Changing a minibinder against a TIM-barrel domain

A loop phenylalanine, followed by a proline and a leucine, marks a hydrophobic site bordered by acidic residues on the target, a TIM-barrel domain-containing protein from Pseudomonadota. All structures and outcomes here come from computation, and no affinity is measured.

Target: MSDSAVQFSVELKTVLEHEDRDHIFAPALALFPSALAKDITTFPLCNTNQITMEYLKTTRDCAPKNCYCAVFALDPFIDWKEFSALLLAAEFHGICNFPTIPSFDEVETNALAASDYSYEMELQRIKSFAGNQFEMLILYSSRNQFELCTKIIDEGTIHHCHVDRVADFSSC

Starting binder: SEEFAEKLAERLEKQLKELGEDPDEAADKIAEKIYERLEKIMEHGEPDEELIEEMVDYSLAFIEPIIRNQRAR

A model of the two together, with the target as the first chain:
Amino acid sequence: MSDSAVQFSVELKTVLEHEDRDHIFAPALALFPSALAKDITTFPLCNTNQITMEYLKTTRDCAPKNCYCAVFALDPFIDWKEFSALLLAAEFHGICNFPTIPSFDEVETNALAASDYSYEMELQRIKSFAGNQFEMLILYSSRNQFELCTKIIDEGTIHHCHVDRVADFSSC
Amino acid sequence: SEEFAEKLAERLEKQLKELGEDPDEAADKIAEKIYERLEKIMEHGEPDEELIEEMVDYSLAFIEPIIRNQRAR
Repeated sequence: MSDSAVQFSVELKTVLEHEDRDHIFAPALALFPSALAKDITTFPLCNTNQITMEYLKTTRDCAPKNCYCAVFALDPFIDWKEFSALLLAAEFHGICNFPTIPSFDEVETNALAASDYSYEMELQRIKSFAGNQFEMLILYSSRNQFELCTKIIDEGTIHHCHVDRVADFSSC
Repeated sequence: SEEFAEKLAERLEKQLKELGEDPDEAADKIAEKIYERLEKIMEHGEPDEELIEEMVDYSLAFIEPIIRNQRAR
């Protein structure tokens, strides 16, 4: 199933209406025009995990199986136990590494790597957060990143998607 | 703004220098990339000034703890 269509979504109700594809649920993208989704994925510009958690605290909708919650794995500020509890209460079965190092340009990636924050660290954190509870949709952009992902995350239910293949949330 | 760029560059340069990297070039390039993204956002909409300030604060706060956590280990 490596060719399934993948799209960003900003509301759970929209996901329920489009079961023919996989969704990366990222409510922070609603703050910006959909054409800017790629620009938001470079270097974290807003507190995306907190925005997601606030959405989940107030929603009455639950996530279907084709929905992966976006999780910024390198976020140093979030309460991961609270985030996990909110995801489970909303019935999420899967998570996705978004924002993600693969979407950063070479300058940003090199500067973060100088601080020992890398795609490898992102993968280790997302694996740890997923535990035995969440399936993973892992974003990558290079062959080396894909190979690193398969080495680090060698068990569990994992799907891979190239960052350029994710459609904007305004796509039908 | 010009003041925002100076604050970002100064803060990044100081912290990267403590890691033994060349902070002038890296800090300038990070600040430039943040400005490029913010400028694109402003060009495509009329963002709330408070949202822009929150995004600047978050970006700066994101870098600082990552460097500190590395040293604490």

The 73-residue binder faces the site with helices 2 and 3. Each step is built on and compared with the reference, the best design so far.

Step 1. Changing glutamate 21 to methionine and isoleucine 41 to lysine gives a large predicted loss. Glu21, in a loop, has no steady contact, while Ile41 on helix 2 rests against target Phe32. A charge may suit that aromatic neighbour poorly, but the variant cannot be placed reliably.

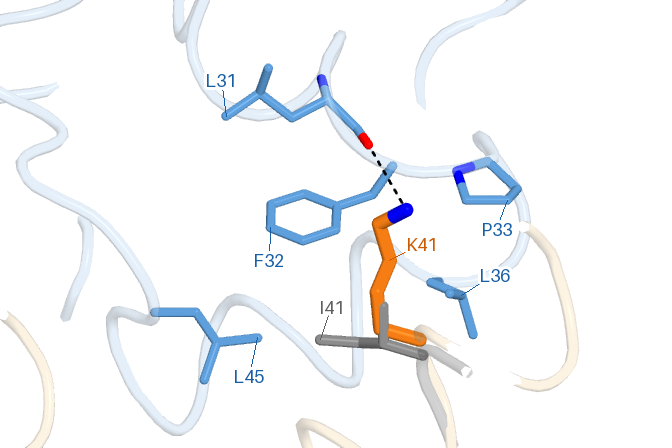
Isoleucine 41 to lysine near target Phe32 and Leu45, with the old side chain gray, the new one orange and target residues blue. In every panel, a dashed line is a polar contact in that particular model; only those that persist from model to model count as bonds in the text.

Step 2. With glutamate 21 to valine and tyrosine 58 to methionine, predicted affinity decreases. Tyr58 on helix 3 lies against target Pro44, Cys46, Asn47 and Phe77. Flexible methionine probably covers this patch less well than a flat ring, though the new binding mode is uncertain.

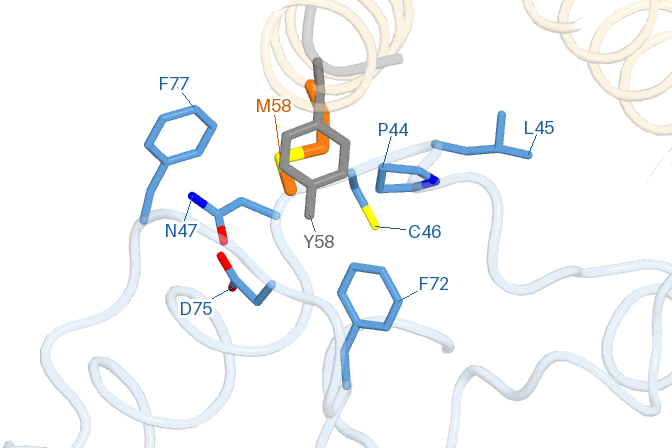
Tyrosine 58 to methionine beside target Pro44, Cys46, Asn47 and Phe77.

Step 3. Leucine 19 to histidine, tyrosine 58 to lysine and isoleucine 66 to valine are predicted to bind far worse. Leu19 on helix 1 is outside the interface, and Ile66 on helix 3 touches target Tyr117. No dependable pose emerges; putting a charge in place of the ring at 58 is one plausible cause.

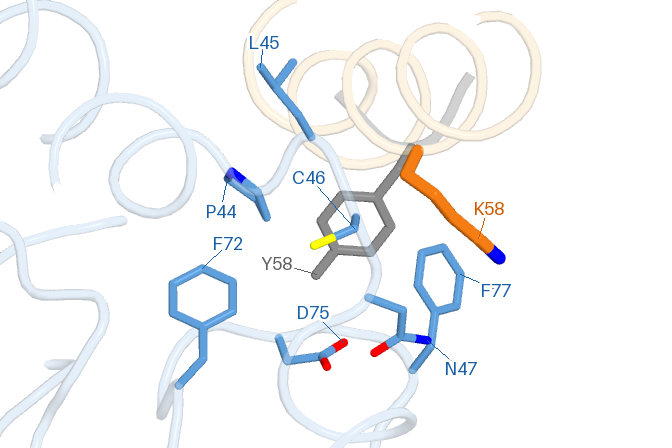
Tyrosine 58 to lysine beside target Pro44, Cys46, Asn47 and Phe77.

Step 4. Tyrosine 58 to alanine with phenylalanine 62 to leucine is expected to hurt. Phe62, one turn along helix 3, meets target Pro44, Phe72, Pro76 and Leu112. Removing both rings likely leaves this surface underfilled, although the variant's placement is unresolved.

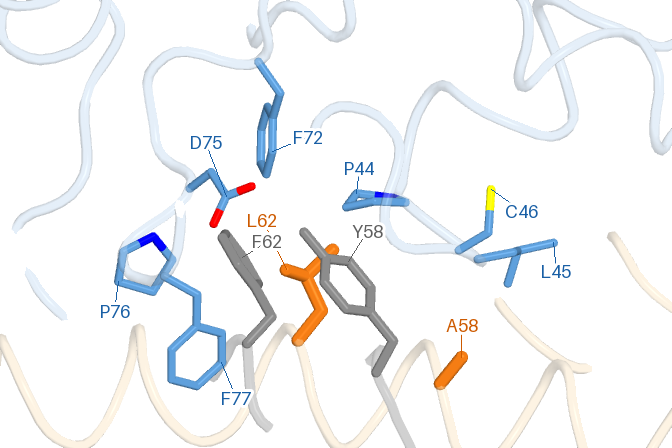
Tyrosine 58 to alanine and phenylalanine 62 to leucine near target Pro44, Phe72, Pro76 and Phe77.

Step 5. Isoleucine 34 to leucine and leucine 51 to glutamate leave predicted affinity about level. On helix 2, position 34 trades target Phe43 for a glancing contact with Leu45. On helix 3, position 51 lets go of target Leu31 and Phe32. These contacts may be dispensable, or offset by a new salt bridge from binder Arg73 to target Asp116. The starting design remains the reference.

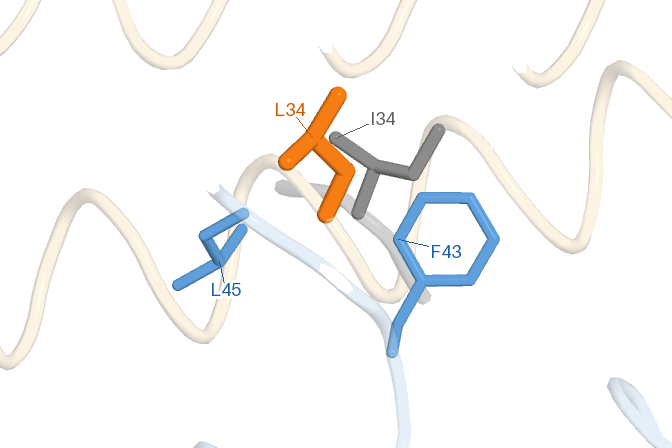
Isoleucine 34 to leucine with target Phe43 and Leu45.

Step 6. Arginine 37 to lysine, leucine 51 to isoleucine, tyrosine 58 to tryptophan and isoleucine 66 to leucine make little predicted difference. Lys37 on helix 2 preserves the salt bridge to target Glu108. Trp58 hydrogen-bonds to the backbone of target Pro44 and Cys46, and Leu66 adds target Ser115, but Ile51 loses its contacts. Gains and losses may cancel, and none of the changes is kept.

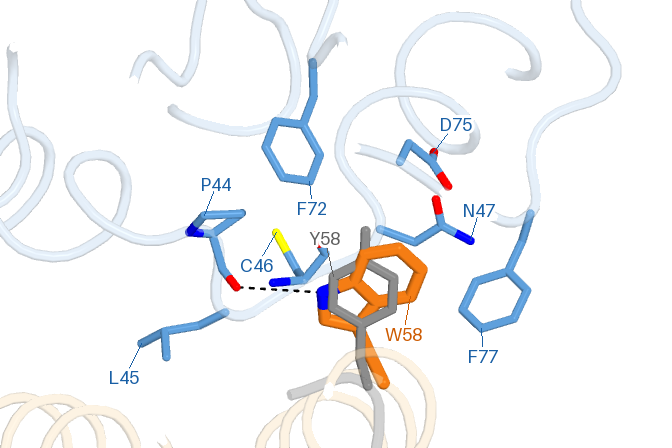
Tyrosine 58 to tryptophan beside target Pro44, Leu45, Cys46 and Phe77.

Step 7. Proline 47 to leucine and asparagine 69 to arginine bring a predicted gain. Neither old residue has a steady partner. Leu47, in the loop before helix 3, now covers target Phe32 and Pro33, while Arg69 on helix 3 lies against and hydrogen-bonds to target Tyr117. The longer side chains appear to extend the interface at both ends. Both enter the reference.

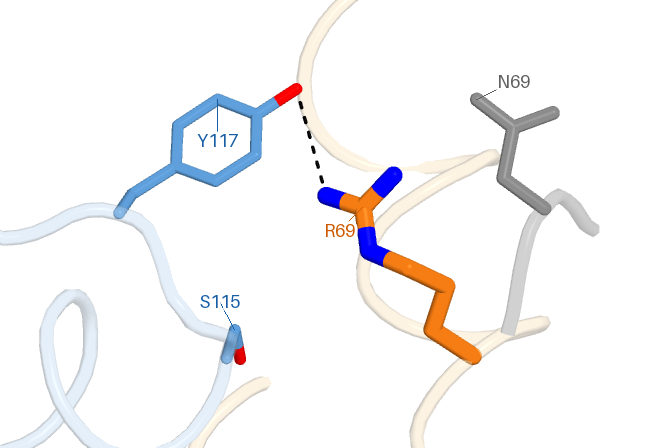
Asparagine 69 to arginine near target Ser115 and Tyr117, with the old binder laid onto the new pose.

Step 8. Glutamate 46 to valine and alanine 61 to valine are predicted to destabilize the complex. Loop residue Glu46 has no steady contact, while Ala61 on helix 3 sits against target Phe77. A branched side chain might crowd that ring, but without a trustworthy pose this is conjecture.

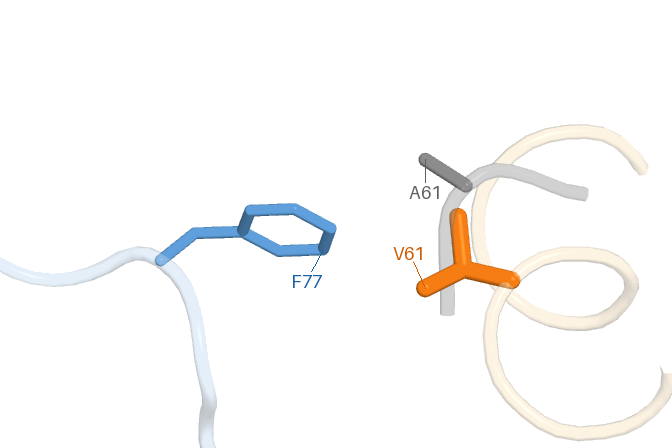
Alanine 61 to valine next to target Phe77.

Step 9. With alanine 26 to aspartate, isoleucine 30 to leucine, tyrosine 58 to tryptophan and isoleucine 66 to leucine, predicted affinity increases. On helix 2, Asp26 stays against target Ala111, and Leu30 keeps target Phe43 and Ala111 while exchanging Leu112 for Glu108. Leu66 picks up target Leu112 and a backbone hydrogen bond to Ser115. Trp58 again hydrogen-bonds to the target backbone, suggesting that indole offers both a broad surface and a well-placed donor. Trp58 and Leu66 also appear in the neutral step 6, so context seems to matter. All four changes are kept.

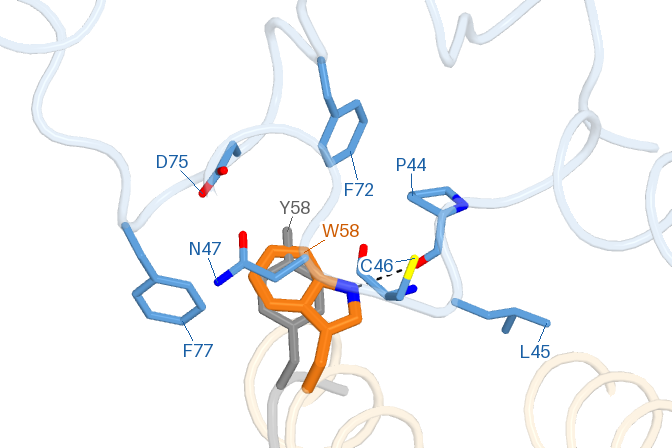
Tyrosine 58 to tryptophan among target Pro44, Cys46, Asn47 and Phe77.

Step 10. Arginine 37 to lysine with proline 65 to valine is expected to help. Lys37 retains target Leu45 and the Glu108 salt bridge and gains Ile40, but gives up Thr42, Phe43 and Asp105. Val65 reaches target Pro76 and Phe77, where proline has no steady contact. Replacing proline may also regularize helix 3, though neither change is tested alone. This becomes the reference.

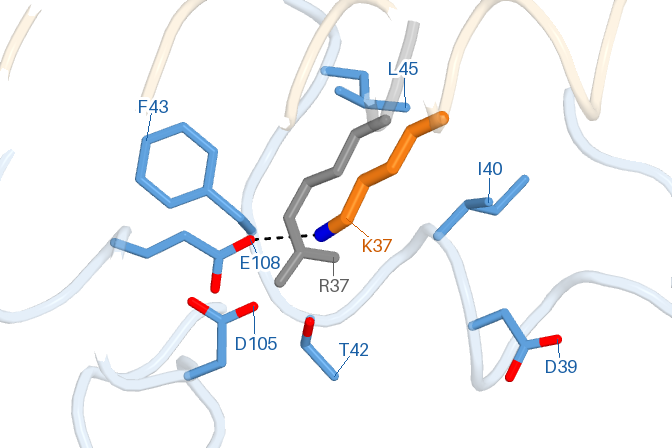
Arginine 37 to lysine near target Ile40, Thr42, Leu45, Asp105 and Glu108.

Step 11. Alanine 5 to lysine and glutamine 70 to asparagine are predicted to be roughly neutral. Position 5 on helix 1 stays clear of the target, and either amide at 70, on helix 3, only brushes target Ala114 and Ser115. The reference stands.

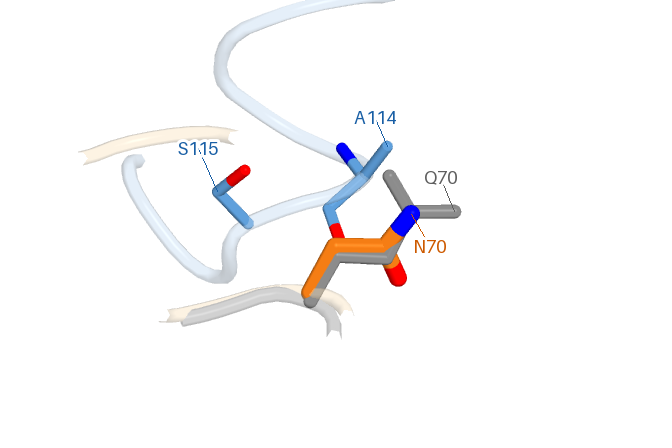
Glutamine 70 to asparagine beside target Ala114 and Ser115.

Step 12. Lysine 29 to proline, lysine 33 to methionine, leucine 51 to alanine and methionine 55 to arginine produce a large predicted loss. Met33 on helix 2 gains nonpolar contacts but forfeits the salt bridge to target Asp105. Ala51 loses target Leu31, and Arg55 on helix 3 brings charge against target Phe32 and Leu45, despite a hydrogen bond to the latter's backbone. Pro29 may distort helix 2, consistent with Leu30 leaving target Phe43. Several causes are plausible.

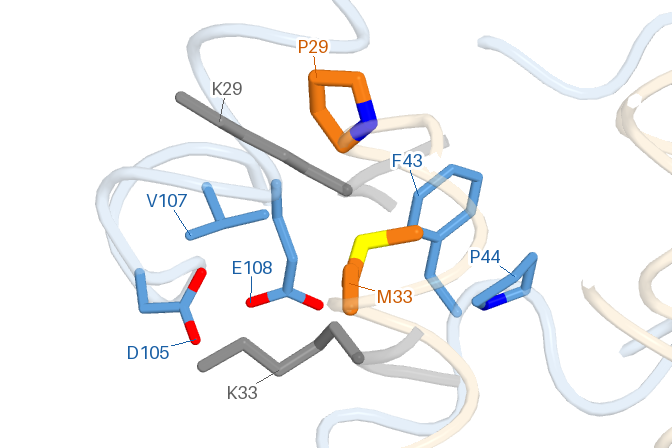
Lysine 29 to proline and lysine 33 to methionine near target Phe43, Asp105, Val107 and Glu108.

Step 13. Alanine 27 to isoleucine and lysine 29 to alanine, both on helix 2, are predicted to stabilize the complex. Ile27 newly grazes target Ala111 and Ser115, and Ala29 skims target Val107 as lysine does. Binder Arg69 gains a hydrogen bond to the backbone of target Asp116, but such small shifts do not clearly explain the result. Both changes carry forward.

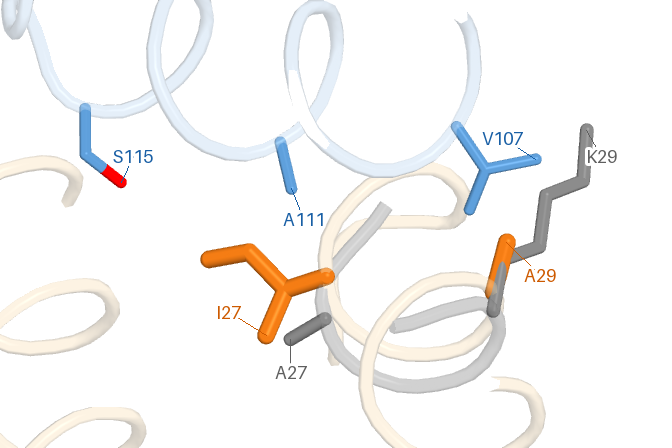
Alanine 27 to isoleucine and lysine 29 to alanine near target Val107, Ala111 and Ser115.

Step 14. Histidine 44 to glutamate, isoleucine 52 to leucine and glutamine 70 to asparagine are predicted to bind better. Glu44, ending helix 2, loses target Pro33 and only grazes Leu36, while position 52 on helix 3 has no steady contact either way. Asn70 now hydrogen-bonds to the backbone of target Ala114. It makes no such bond in step 11, so the other changes may shift its setting. All three join the reference.

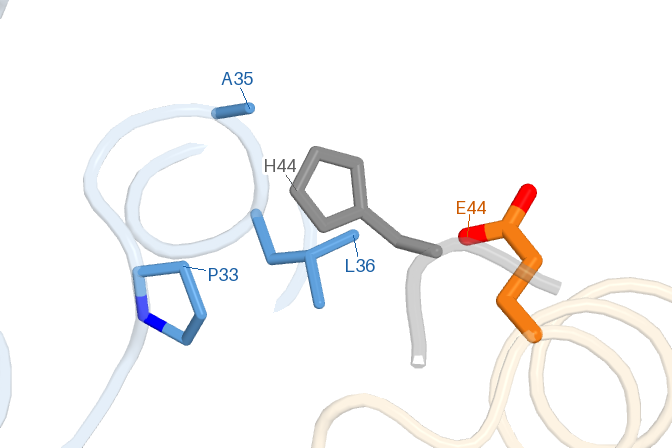
Histidine 44 to glutamate near target Pro33, Ala35 and Leu36.

Step 15. On changing methionine 55 to phenylalanine and leucine 66 to tyrosine, predicted affinity decreases sharply. Phe55 adds target Leu31 and Cys46 but loses Ile40. Tyr66 touches target Leu112 and Tyr117 but loses Ser115 and its backbone hydrogen bond. One or both rigid rings may be too bulky to let the helix sit well.

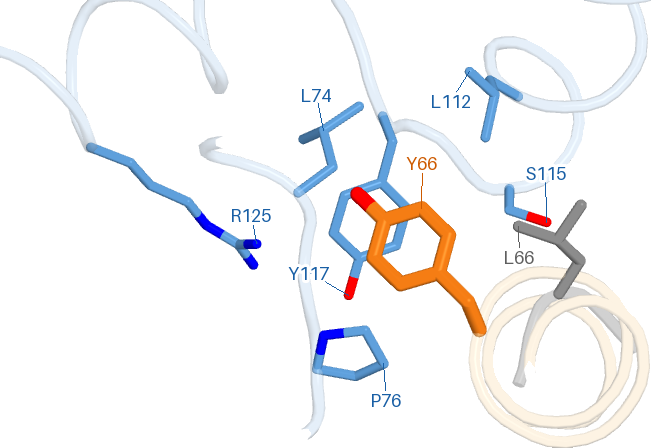
Leucine 66 to tyrosine among target Leu112, Ser115, Tyr117 and Arg125.

Step 16. Isoleucine 34 to valine and leucine 38 to alanine are expected to hurt. Val34 moves from target Leu45 to Pro44, and Ala38, also on helix 2, loses a light touch on Leu45. The smaller pair probably leaves that leucine less covered, or weakens the binder's own core.

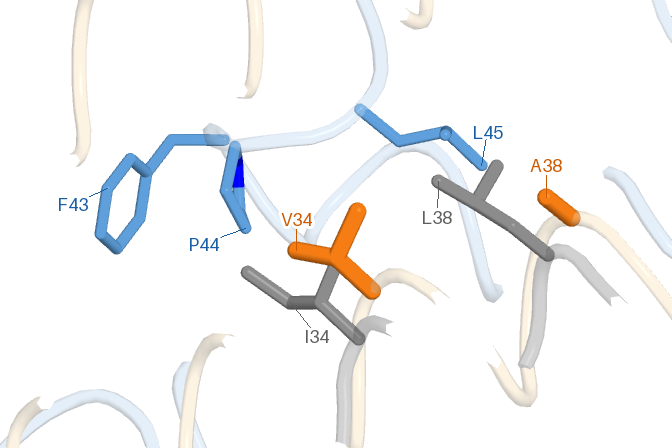
Isoleucine 34 to valine and leucine 38 to alanine near target Phe43, Pro44 and Leu45.

The best design is the one from step 14, combining the changes of steps 7, 9, 10, 13 and 14. It has a confidently modelled interface and is predicted to bind far better than the start.

Final binder: SEEFAEKLAERLEKQLKELGEDPDEDIDALAEKIYEKLEKIMEEGELDEELLEEMVDWSLAFIEVLIRRNRAR

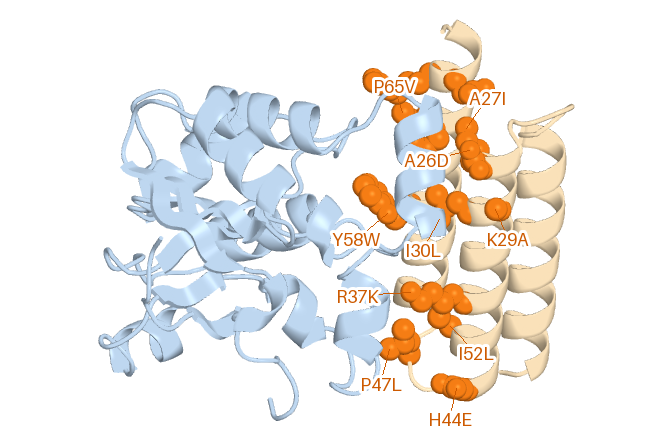
The final complex, with the target pale blue, the binder pale orange and side chains that differ from the start as orange spheres.

The predictions favor a hydrophobic centre on the binder: tryptophan at 58 against the target's Pro44 to Asn47 loop, phenylalanine at 62 against target Phe43 and Phe72, and alanine at 61 and valine at 65 beside target Phe77. Around it they favor aliphatic or flexible nonpolar side chains: Leu30 on target Phe43, Ile34 and Met55 on Leu45, Leu47 on Phe32, and Leu66 on Tyr117. At the rim, they favor Lys33 facing target Asp105 and Glu108, with Lys37, Arg69, Asn70 and Arg73 hydrogen-bonding to the target backbone.

Because every change is tried in company, these preferences are inferences. The predictions argue against removing the rings at 58 and 62, placing positive charge at 41 or 55, putting proline in helix 2, shrinking 34 and 38 together, and adding bulk at 61 or at 55 and 66 together.